# Fitting a minibinder to a GAF domain-containing protein

A histidine stood out on one helix of the target, a GAF domain-containing protein from *Donghicola tyrosinivorans*. Its ring offered a binder both a flat surface for packing and nitrogen atoms for hydrogen bonding.

Target sequence: MSKNVIIFPTTESSEMRKHRMVNELLILALDGDPQLNRMCEIVAMLRSCRRAFVALENEGAFFMVGQHGFDQMQYPMHQALPLLKNLTESVEYLDVPAQFHGLSDASGGNAVPRYLHIAPMVYEGVVIGYCGIADDVEKPACSDVELHAMETMAMSAVERLRTHAVLRPQAAQLFGLL

Starting minibinder, 70 residues: MEIKKHRNLSKYTKEELEKLKEDFRKEMEKLRKALEDDDDDDDDDDDDDDVFDQLMKRFEERFDERFKER

Predicted complex (target, then binder):
């Protein structure tokens, strides 16, 4: 006896909904967000770093939605990706591991930084991306004020991204905000 | 060199947290003035103030939530 198996729609997992949320917010990577850019500039200046970024993660790729000090909204991160992925806590690389020194993309764009401080952006228990500051020279460890400024930037970026979801009807409809 | 950052706010005394908030406020005010001096467009004050105020508010809210009880 063979039956047609009725495949019930499974409840979408929280990770699948959050991947869709991130995907809808990637539109910001085309234009950037002025407030995220300003946050990046402020925190980079606080730490005297040349660059800062706010990046969403989608399927192993990173997309900057805010930045300071990069030539374009794209960060040449594929050679530096191991430094960014799977972080659940902030990490400060006073000098990145030596195997990354001198690596850059083939176009001669941005090299892998020597100093890198990264904080995860967490929304409803899921890391949706990372923010960070970077410099071309190694630096001493940050102060407590600077550490908590980074954590504050990560929290503020998540809230800013959430407000963008409210203002975009497709994203808001998917997150049940309309 | 790599340093894992895991700093628990509950390890600070109330006095240490108030000093952190004041130090952060002072740094933000210095940066606000520096950005005004270096900015070619002097009419961007509202956007600059909003982000500085947002960062200050968020920074202080982290600490206030830690010490709601006395």
């Amino acid at each position: 006896m063979s039956k047609n198996v009725i495949i019930f729609p499974t409840t979408e997992s929280s990770e699948m909904r959050k991947h869709r949320m991130v995907n809808e917010l990637l539109i910001l990577a085309l234009d950037g967000d002025p407030q995220l850019n300003r946050m990046c500039e402020i925190v980079a200046m606080l730490r005297s770093c040349r660059r800062a970024f706010v990046a969403l993660e989608n399927e192993g790729a990173f997309f900057m939605v805010g930045q300071h000090g990069f030539d374009q909204m794209q960060y040449p991160m594929h050679q530096a990706l191991p430094l960014l992925k799977n972080l659940t806590e902030s990490v400060e690389y006073l000098d990145v591991p030596a195997q990354f020194h001198g690596l850059s993309d083939a176009s001669g764009g941005n090299a892998v930084p020597r100093y890198l401080h990264i904080a995860p952006m967490v929304y409803e228990g899921v890391v949706i991306g990372y923010c960070g500051i970077a410099d071309d020279v190694e630096k001493p460890a940050c102060s407590d004020v600077e550490l908590h400024a980074m954590e504050t930037m990560a929290m503020s970026a998540v809230e800013r991204l959430r407000t963008h979801a409210v203002l975009r009807p497709q994203a808001a409809q998917l997150f049940g905000l309309l | 060199m790599e340093i894992k950052k895991h700093r628990n706010l509950s390890k600070y005394t109330k006095e240490e947290l108030e000093k952190l908030k004041e130090d952060f406020r002072k740094e933000m005010e210095k940066l606000r003035k520096a950005l005004e001096d270096d900015d070619d467009d002097d009419d961007d004050d509202d956007d600059d103030d909003d982000v500085f105020d947002q960062l200050m508010k968020r920074f202080e809210e982290r600490f206030d939530e830690r010490f709601k009880e006395r």

That histidine, His148, lay among the binder's Leu9, Tyr12, Phe59, Arg62 and Phe63. The binder's two helices also covered a nonpolar patch formed by the target's Ile42, Met45 and Leu46. All structures and binding effects described here were computed, not measured. Each variant was built on and compared with the best design so far, called the reference.

## Variant 1

Given methionine in place of Leu20 and glutamate in place of Gln54, the model expected diminished binding. On the binder's first helix, Leu20 had rested against target Asp144 and Val145, whereas methionine reached only Val145. On the second helix, position 54 lost its faint contacts, and binder Tyr12 also lost its hydrogen bond to target His148. Branched leucine may have fitted better than flexible methionine, although either replacement could have been responsible. The starting design remained the reference.

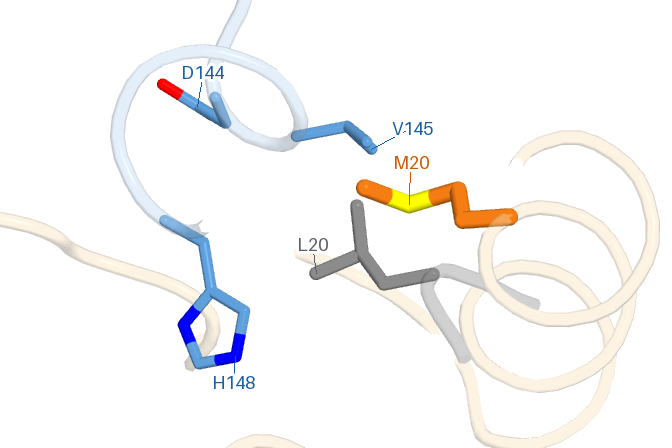
Methionine (orange) in place of binder Leu20 (gray), with target Asp144, Val145 and His148 in blue. These views use one predicted model apiece and draw its polar contacts as dashes; the text goes by what most predictions agree on, which may be fewer bonds.

## Variant 2

With tryptophan in place of Glu2, asparagine in place of Leu20 and tyrosines in place of Ile3 and Arg58, the binder was predicted to grip the target far less well. No reliable bound arrangement emerged. Polar asparagine perhaps suited target Val145 poorly, and tyrosine may have been awkward where arginine had met target Thr152 and Met155. The variant was discarded.

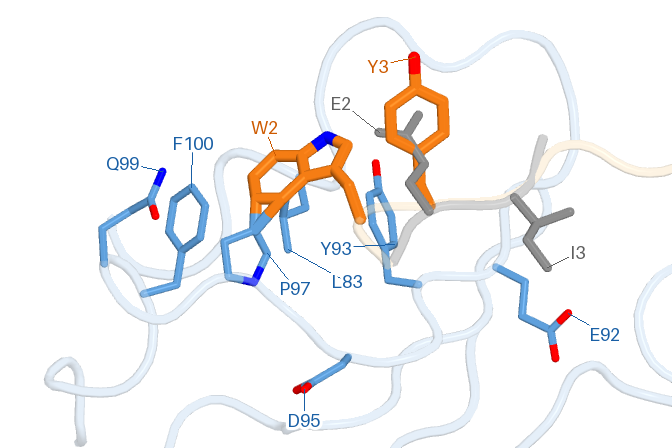
Tryptophan and tyrosine in place of binder Glu2 and Ile3, with target residues including Glu92, Tyr93 and Asp95.

## Variant 3

Lysine in place of His6 and tryptophan in place of Ala34 were expected to weaken binding greatly. The binder could no longer be placed with confidence. Neither original residue, one in a loop and one on the first helix, had touched the target consistently, so the contacts did not explain the loss. The reference stood.

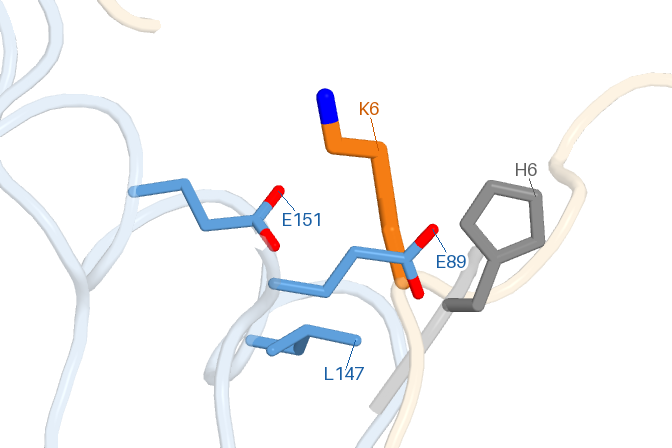
Lysine in place of binder His6, with target Glu89, Leu147 and Glu151.

## Variant 4

Given glutamate in place of Asp47 and valine in place of Phe63, the model expected improved binding. Both lay on the second helix. Position 47 had no lasting contact before or after, and valine gave up phenylalanine's packing against target His148. Far along the chain, binder Ile3 settled onto target Val91, but the local contacts offered no clear reason for the gain. Both replacements were carried forward.

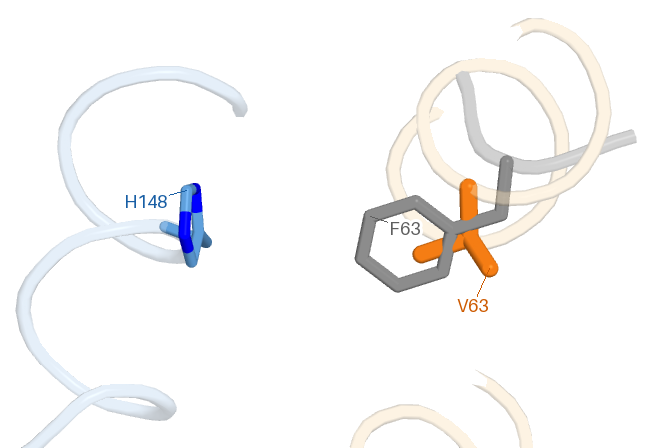
Valine in place of binder Phe63, with target His148.

## Variant 5

With lysine in place of Glu2, glutamate in place of Asp23, alanine in place of Val51 and asparagine in place of Arg58, the binder was predicted to hold the target better. Lys2 kept the backbone hydrogen bond to target Leu94, and its reversed charge allowed a salt bridge to target Glu138. The longer Glu23 packed against target Val145, while the smaller Ala51 retained only target Arg38 as a partner.

Asn58 still lay against target Met155, and its amide, able to both donate and accept hydrogen bonds, engaged target Ser156 and Glu159. Binder Gln54 also bonded to that glutamate. These polar links plausibly helped, though no replacement was tested alone. All four entered the reference.

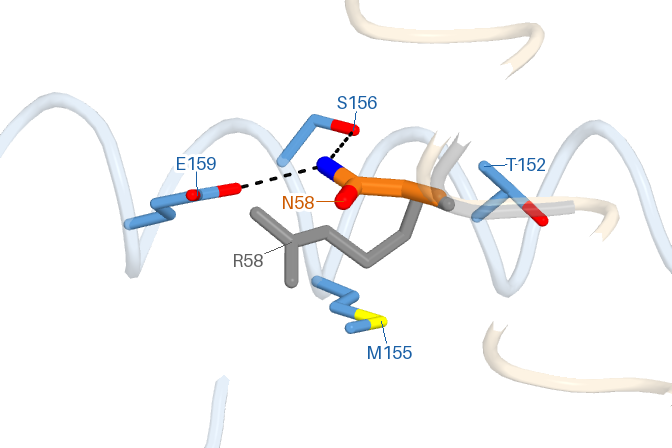
Asparagine in place of binder Arg58, with target Thr152, Met155, Ser156 and Glu159.

## Variant 6

Glutamine in place of Leu9 and leucine in place of Lys57 were expected to leave binding about as it was. Loop position 9 left target His148 and only grazed Glu151, while position 57 lost a marginal contact with target Glu159. A new backbone hydrogen bond between binder His6 and target Ser90 may have compensated. Neither replacement was kept.

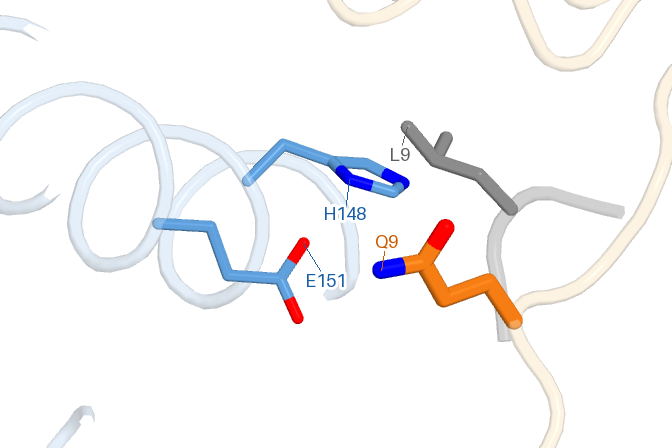
Glutamine in place of binder Leu9, with target His148 and Glu151.

## Variant 7

Given arginines in place of Glu27 and Glu65 and valine in place of Arg62, the model expected stronger binding. On the first helix, Glu27 had simply leaned on target Leu46. Arginine preserved that packing, donated a hydrogen bond to the leucine's backbone and formed a salt bridge with target Glu146, suggesting that a long, positive side chain suited this spot.

Val62 lost a hydrogen bond to the backbone of target His148 but still covered target Glu151, Thr152 and Met155, the last of which Arg65 merely brushed. The three replacements shared the credit and were carried forward.

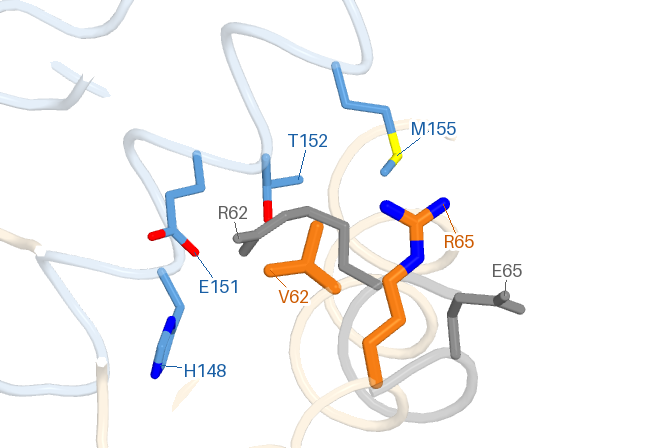
Valine and arginine in place of binder Arg62 and Glu65, with target His148, Glu151, Thr152 and Met155.

## Variant 8

With glutamine in place of Lys5 and lysine in place of Gln54, the binder's predicted grip was about the same. Position 5, on the short strand, stayed at the fringe of the interface. Lys54 kept contact with target Met39 but lost the hydrogen bonds to target Gln35 and Glu159, which suggested that those bonds were dispensable. The reference was unchanged.

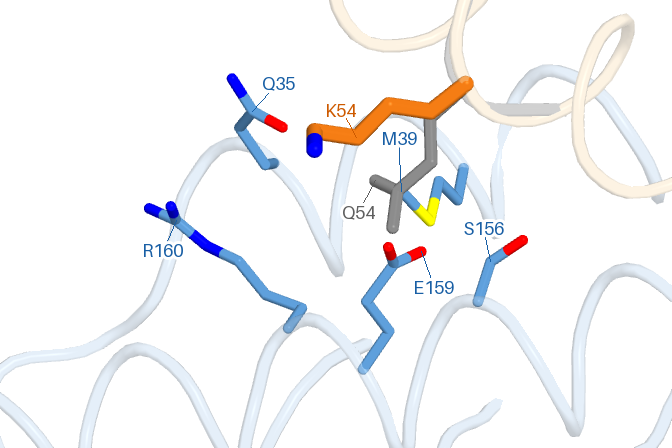
Lysine in place of binder Gln54, with target Gln35, Met39, Ser156, Glu159 and Arg160.

## Variant 9

Lysine in place of Arg7, glycine in place of Leu31 and tyrosine in place of Phe59 were expected to make little difference to binding. Position 7 lost its salt bridge with target Glu89, and glycine, lacking a side chain, surrendered most of the packing on target Met45 and Leu46. Tyr59 no longer reached target Val145 but stayed against His148, Ala149 and Thr152, so an aromatic ring may have preserved what mattered there. None was retained.

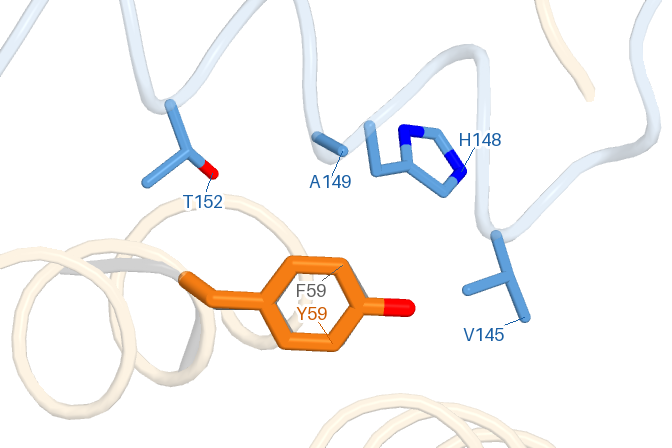
Tyrosine in place of binder Phe59, with target Val145, His148, Ala149 and Thr152.

## Variant 10

Given histidine in place of Tyr12, glutamine in place of Phe24 and tyrosines in place of Met28 and Asn58, the model expected sharply diminished binding. It produced no trustworthy complex. In the reference, Tyr12 had hydrogen-bonded to target Asp144 and His148, Phe24 had covered target Val145 and Ala149, Met28 had met target Ile42, and Asn58 had bonded to target Ser156 and Glu159. Disturbing all these together probably cost too much, and the variant was dropped.

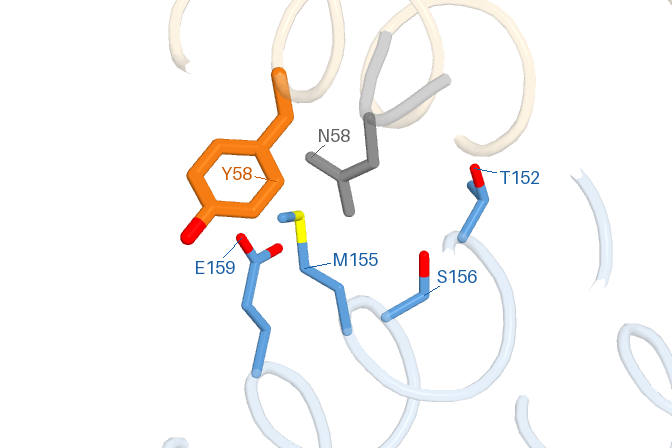
Tyrosine in place of binder Asn58, laid onto the earlier design's pose, with target Thr152, Met155, Ser156 and Glu159.

## Variant 11

With asparagine in place of Met1, isoleucines in place of Leu31 and Asp48 and glutamate in place of Asp50, the binder was predicted to grip the target better. Ile31 added target Ile42 to the existing contacts with Met45 and Leu46. Ile48 gave up the salt bridge to target Arg38 but still packed against it, Glu50 settled onto target Gln35, and Asn1 skimmed target Leu94.

Binder Glu47 also gained contact with target Pro34 and Gln35, as did binder Ala51 with target Met39. Broader packing along this target helix may have outweighed the lost charge pair. This variant became the reference.

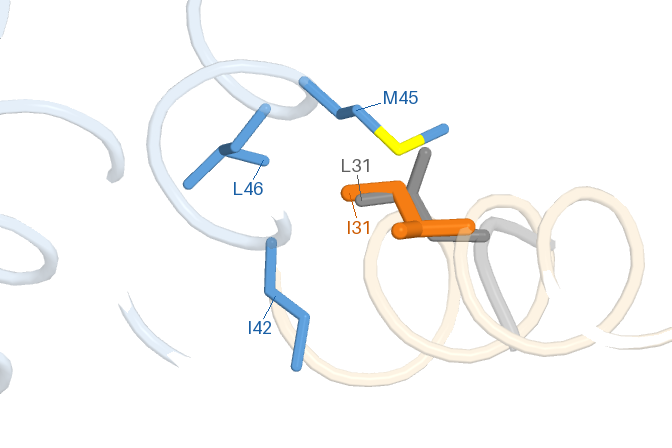
Isoleucine in place of binder Leu31, with target Ile42, Met45 and Leu46.

## Variant 12

Isoleucines in place of Ser10 and Leu35 and glutamate in place of Asp42 were expected to leave binding essentially unchanged. Binder loop positions 10 and 42 made no persistent contact either way, and Ile35 rested on target Met45 as leucine had, consistent with their similar size and chemistry. The replacements were not kept.

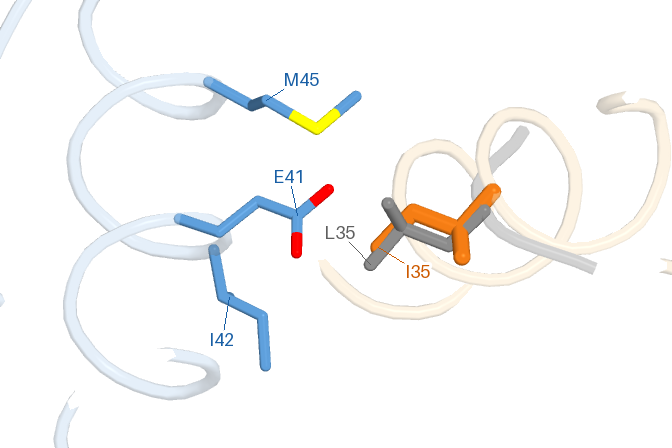
Isoleucine in place of binder Leu35, with target Glu41, Ile42 and Met45.

## Variant 13

Given tyrosines in place of Lys4 and Leu20 and arginine in place of Phe59, the model expected weaker binding. Both tyrosines added contacts, Tyr4 with target Ala141 and Tyr20 through a hydrogen bond to target Asp144. Arg59, however, exchanged packing across target Val145, His148, Ala149 and Thr152 for a backbone hydrogen bond with the histidine. A charged group probably suited that largely nonpolar surface poorly, although the tyrosines may also have contributed. The reference stood.

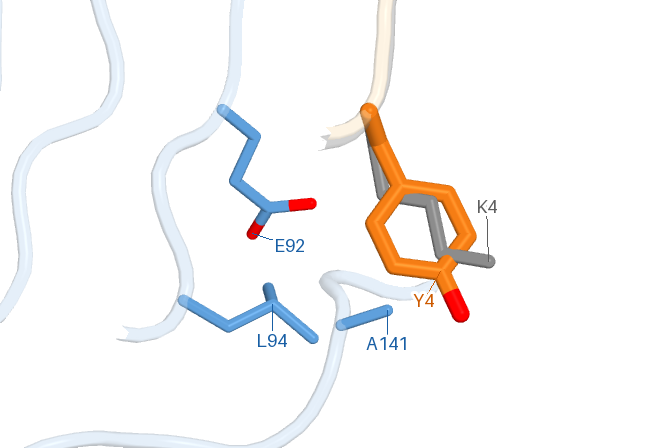
Tyrosine in place of binder Lys4, with target Glu92, Leu94 and Ala141.

## Variant 14

With valine in place of Lys4, isoleucine in place of Arg7, tryptophan in place of Glu50 and glycine in place of Lys57, the binder was predicted to hold on about equally well. Val4 kept the strand's hydrogen bond to target Glu92, which involved only backbone atoms. Positions 7 and 57 lost salt bridges to target Glu89 and Glu159, while the large Trp50 spread over target Gln35, Met39 and Arg160. Gains and losses perhaps cancelled, and the variant was set aside.

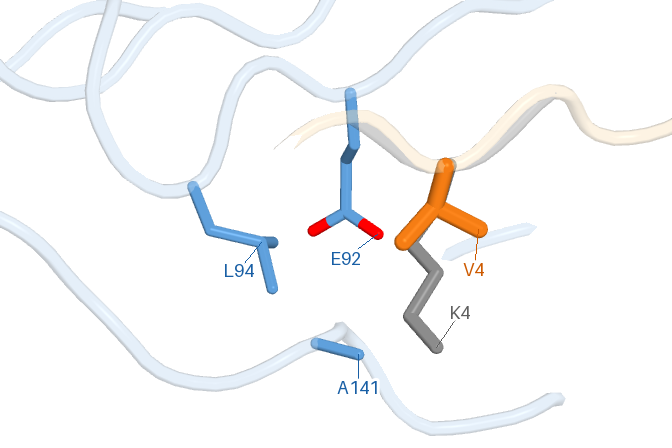
Valine in place of binder Lys4, with target Glu92, Leu94 and Ala141.

## Variant 15

Serine in place of Lys4, glutamine in place of Glu47, leucine in place of Phe59 and threonine in place of Val63 were expected to weaken binding severely. Ser4, Gln47 and Thr63 added hydrogen bonds to target Glu92, Gln35 and His148, respectively. Yet Leu59 reached only the histidine, and binder His6 lost its bonds to target Ser90 and Glu92. Nonpolar character alone may have been insufficient at position 59, though that replacement was not isolated. None was carried forward.

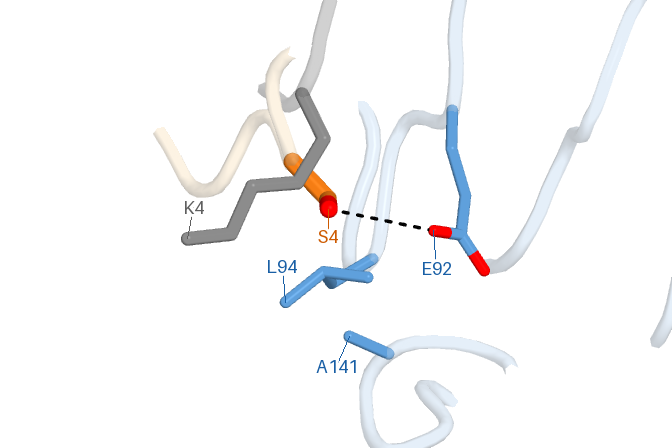
Serine in place of binder Lys4, with target Glu92, Leu94 and Ala141.

## Variant 16

Given histidine in place of Arg27, isoleucine in place of Ala51, tyrosine in place of Asn58 and threonine in place of Arg66, the model expected diminished binding. His27 lacked the salt bridge to target Glu146 and the bond to the backbone of target Leu46, and Thr66 lacked the salt bridge to target Glu151. Tyr58 touched target Ser156 and Glu159 without hydrogen bonding. Ile51 reached target Gln35 as binder Glu47 and Glu50 lost it. Bulk apparently could not substitute for these polar links, and the reference was retained.

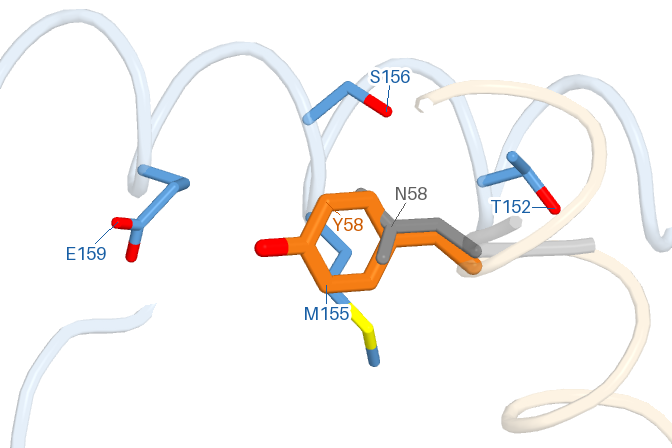
Tyrosine in place of binder Asn58, with target Thr152, Met155, Ser156 and Glu159.

## The resulting design

The best design was variant 11, which also carried the replacements of variants 4, 5 and 7. It was predicted to bind far better than the starting design, and its interface was modelled with confidence.

Final sequence: NKIKKHRNLSKYTKEELEKLKEEFRKRMEKIRKALEDDDDDDDDDDEIDEAFDQLMKNFEEVVDRRFKER

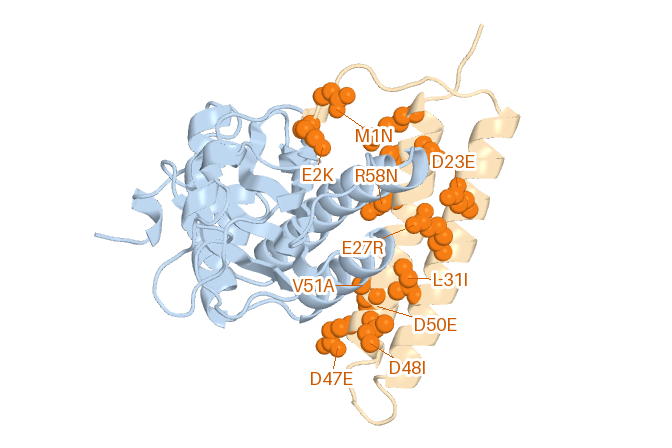
The whole final complex, with the target pale blue, the binder pale orange and side chains that differ from the start as orange spheres.

## What the target wanted from a binder

The predictions favored a nonpolar core spanning two target helices. Aromatic binder residues at 24 and 59 covered target Val145 and Ala149, with Phe59 extending to target His148 and Thr152. Binder Met28, Ile31, Phe52 and Leu55 gathered around target Ile42, and compact side chains sufficed at binder positions 51 and 62.

Around this core, the favored designs had matched polar partners: Tyr12 for target Asp144 and His148, Arg27 for target Glu146, and Asn58 for target Ser156 and Glu159. Binder positions 2, 4 and 6 paired through their backbones with target Leu94, Glu92 and Ser90.

The predictions argued against tyrosine at binder position 58, losing the aromatic ring at 59 and replacing Leu20. Every variant with one of these changes fared worse, although each also carried other replacements. New hydrogen bonds did not rescue predicted binding when the ring at 59 was removed.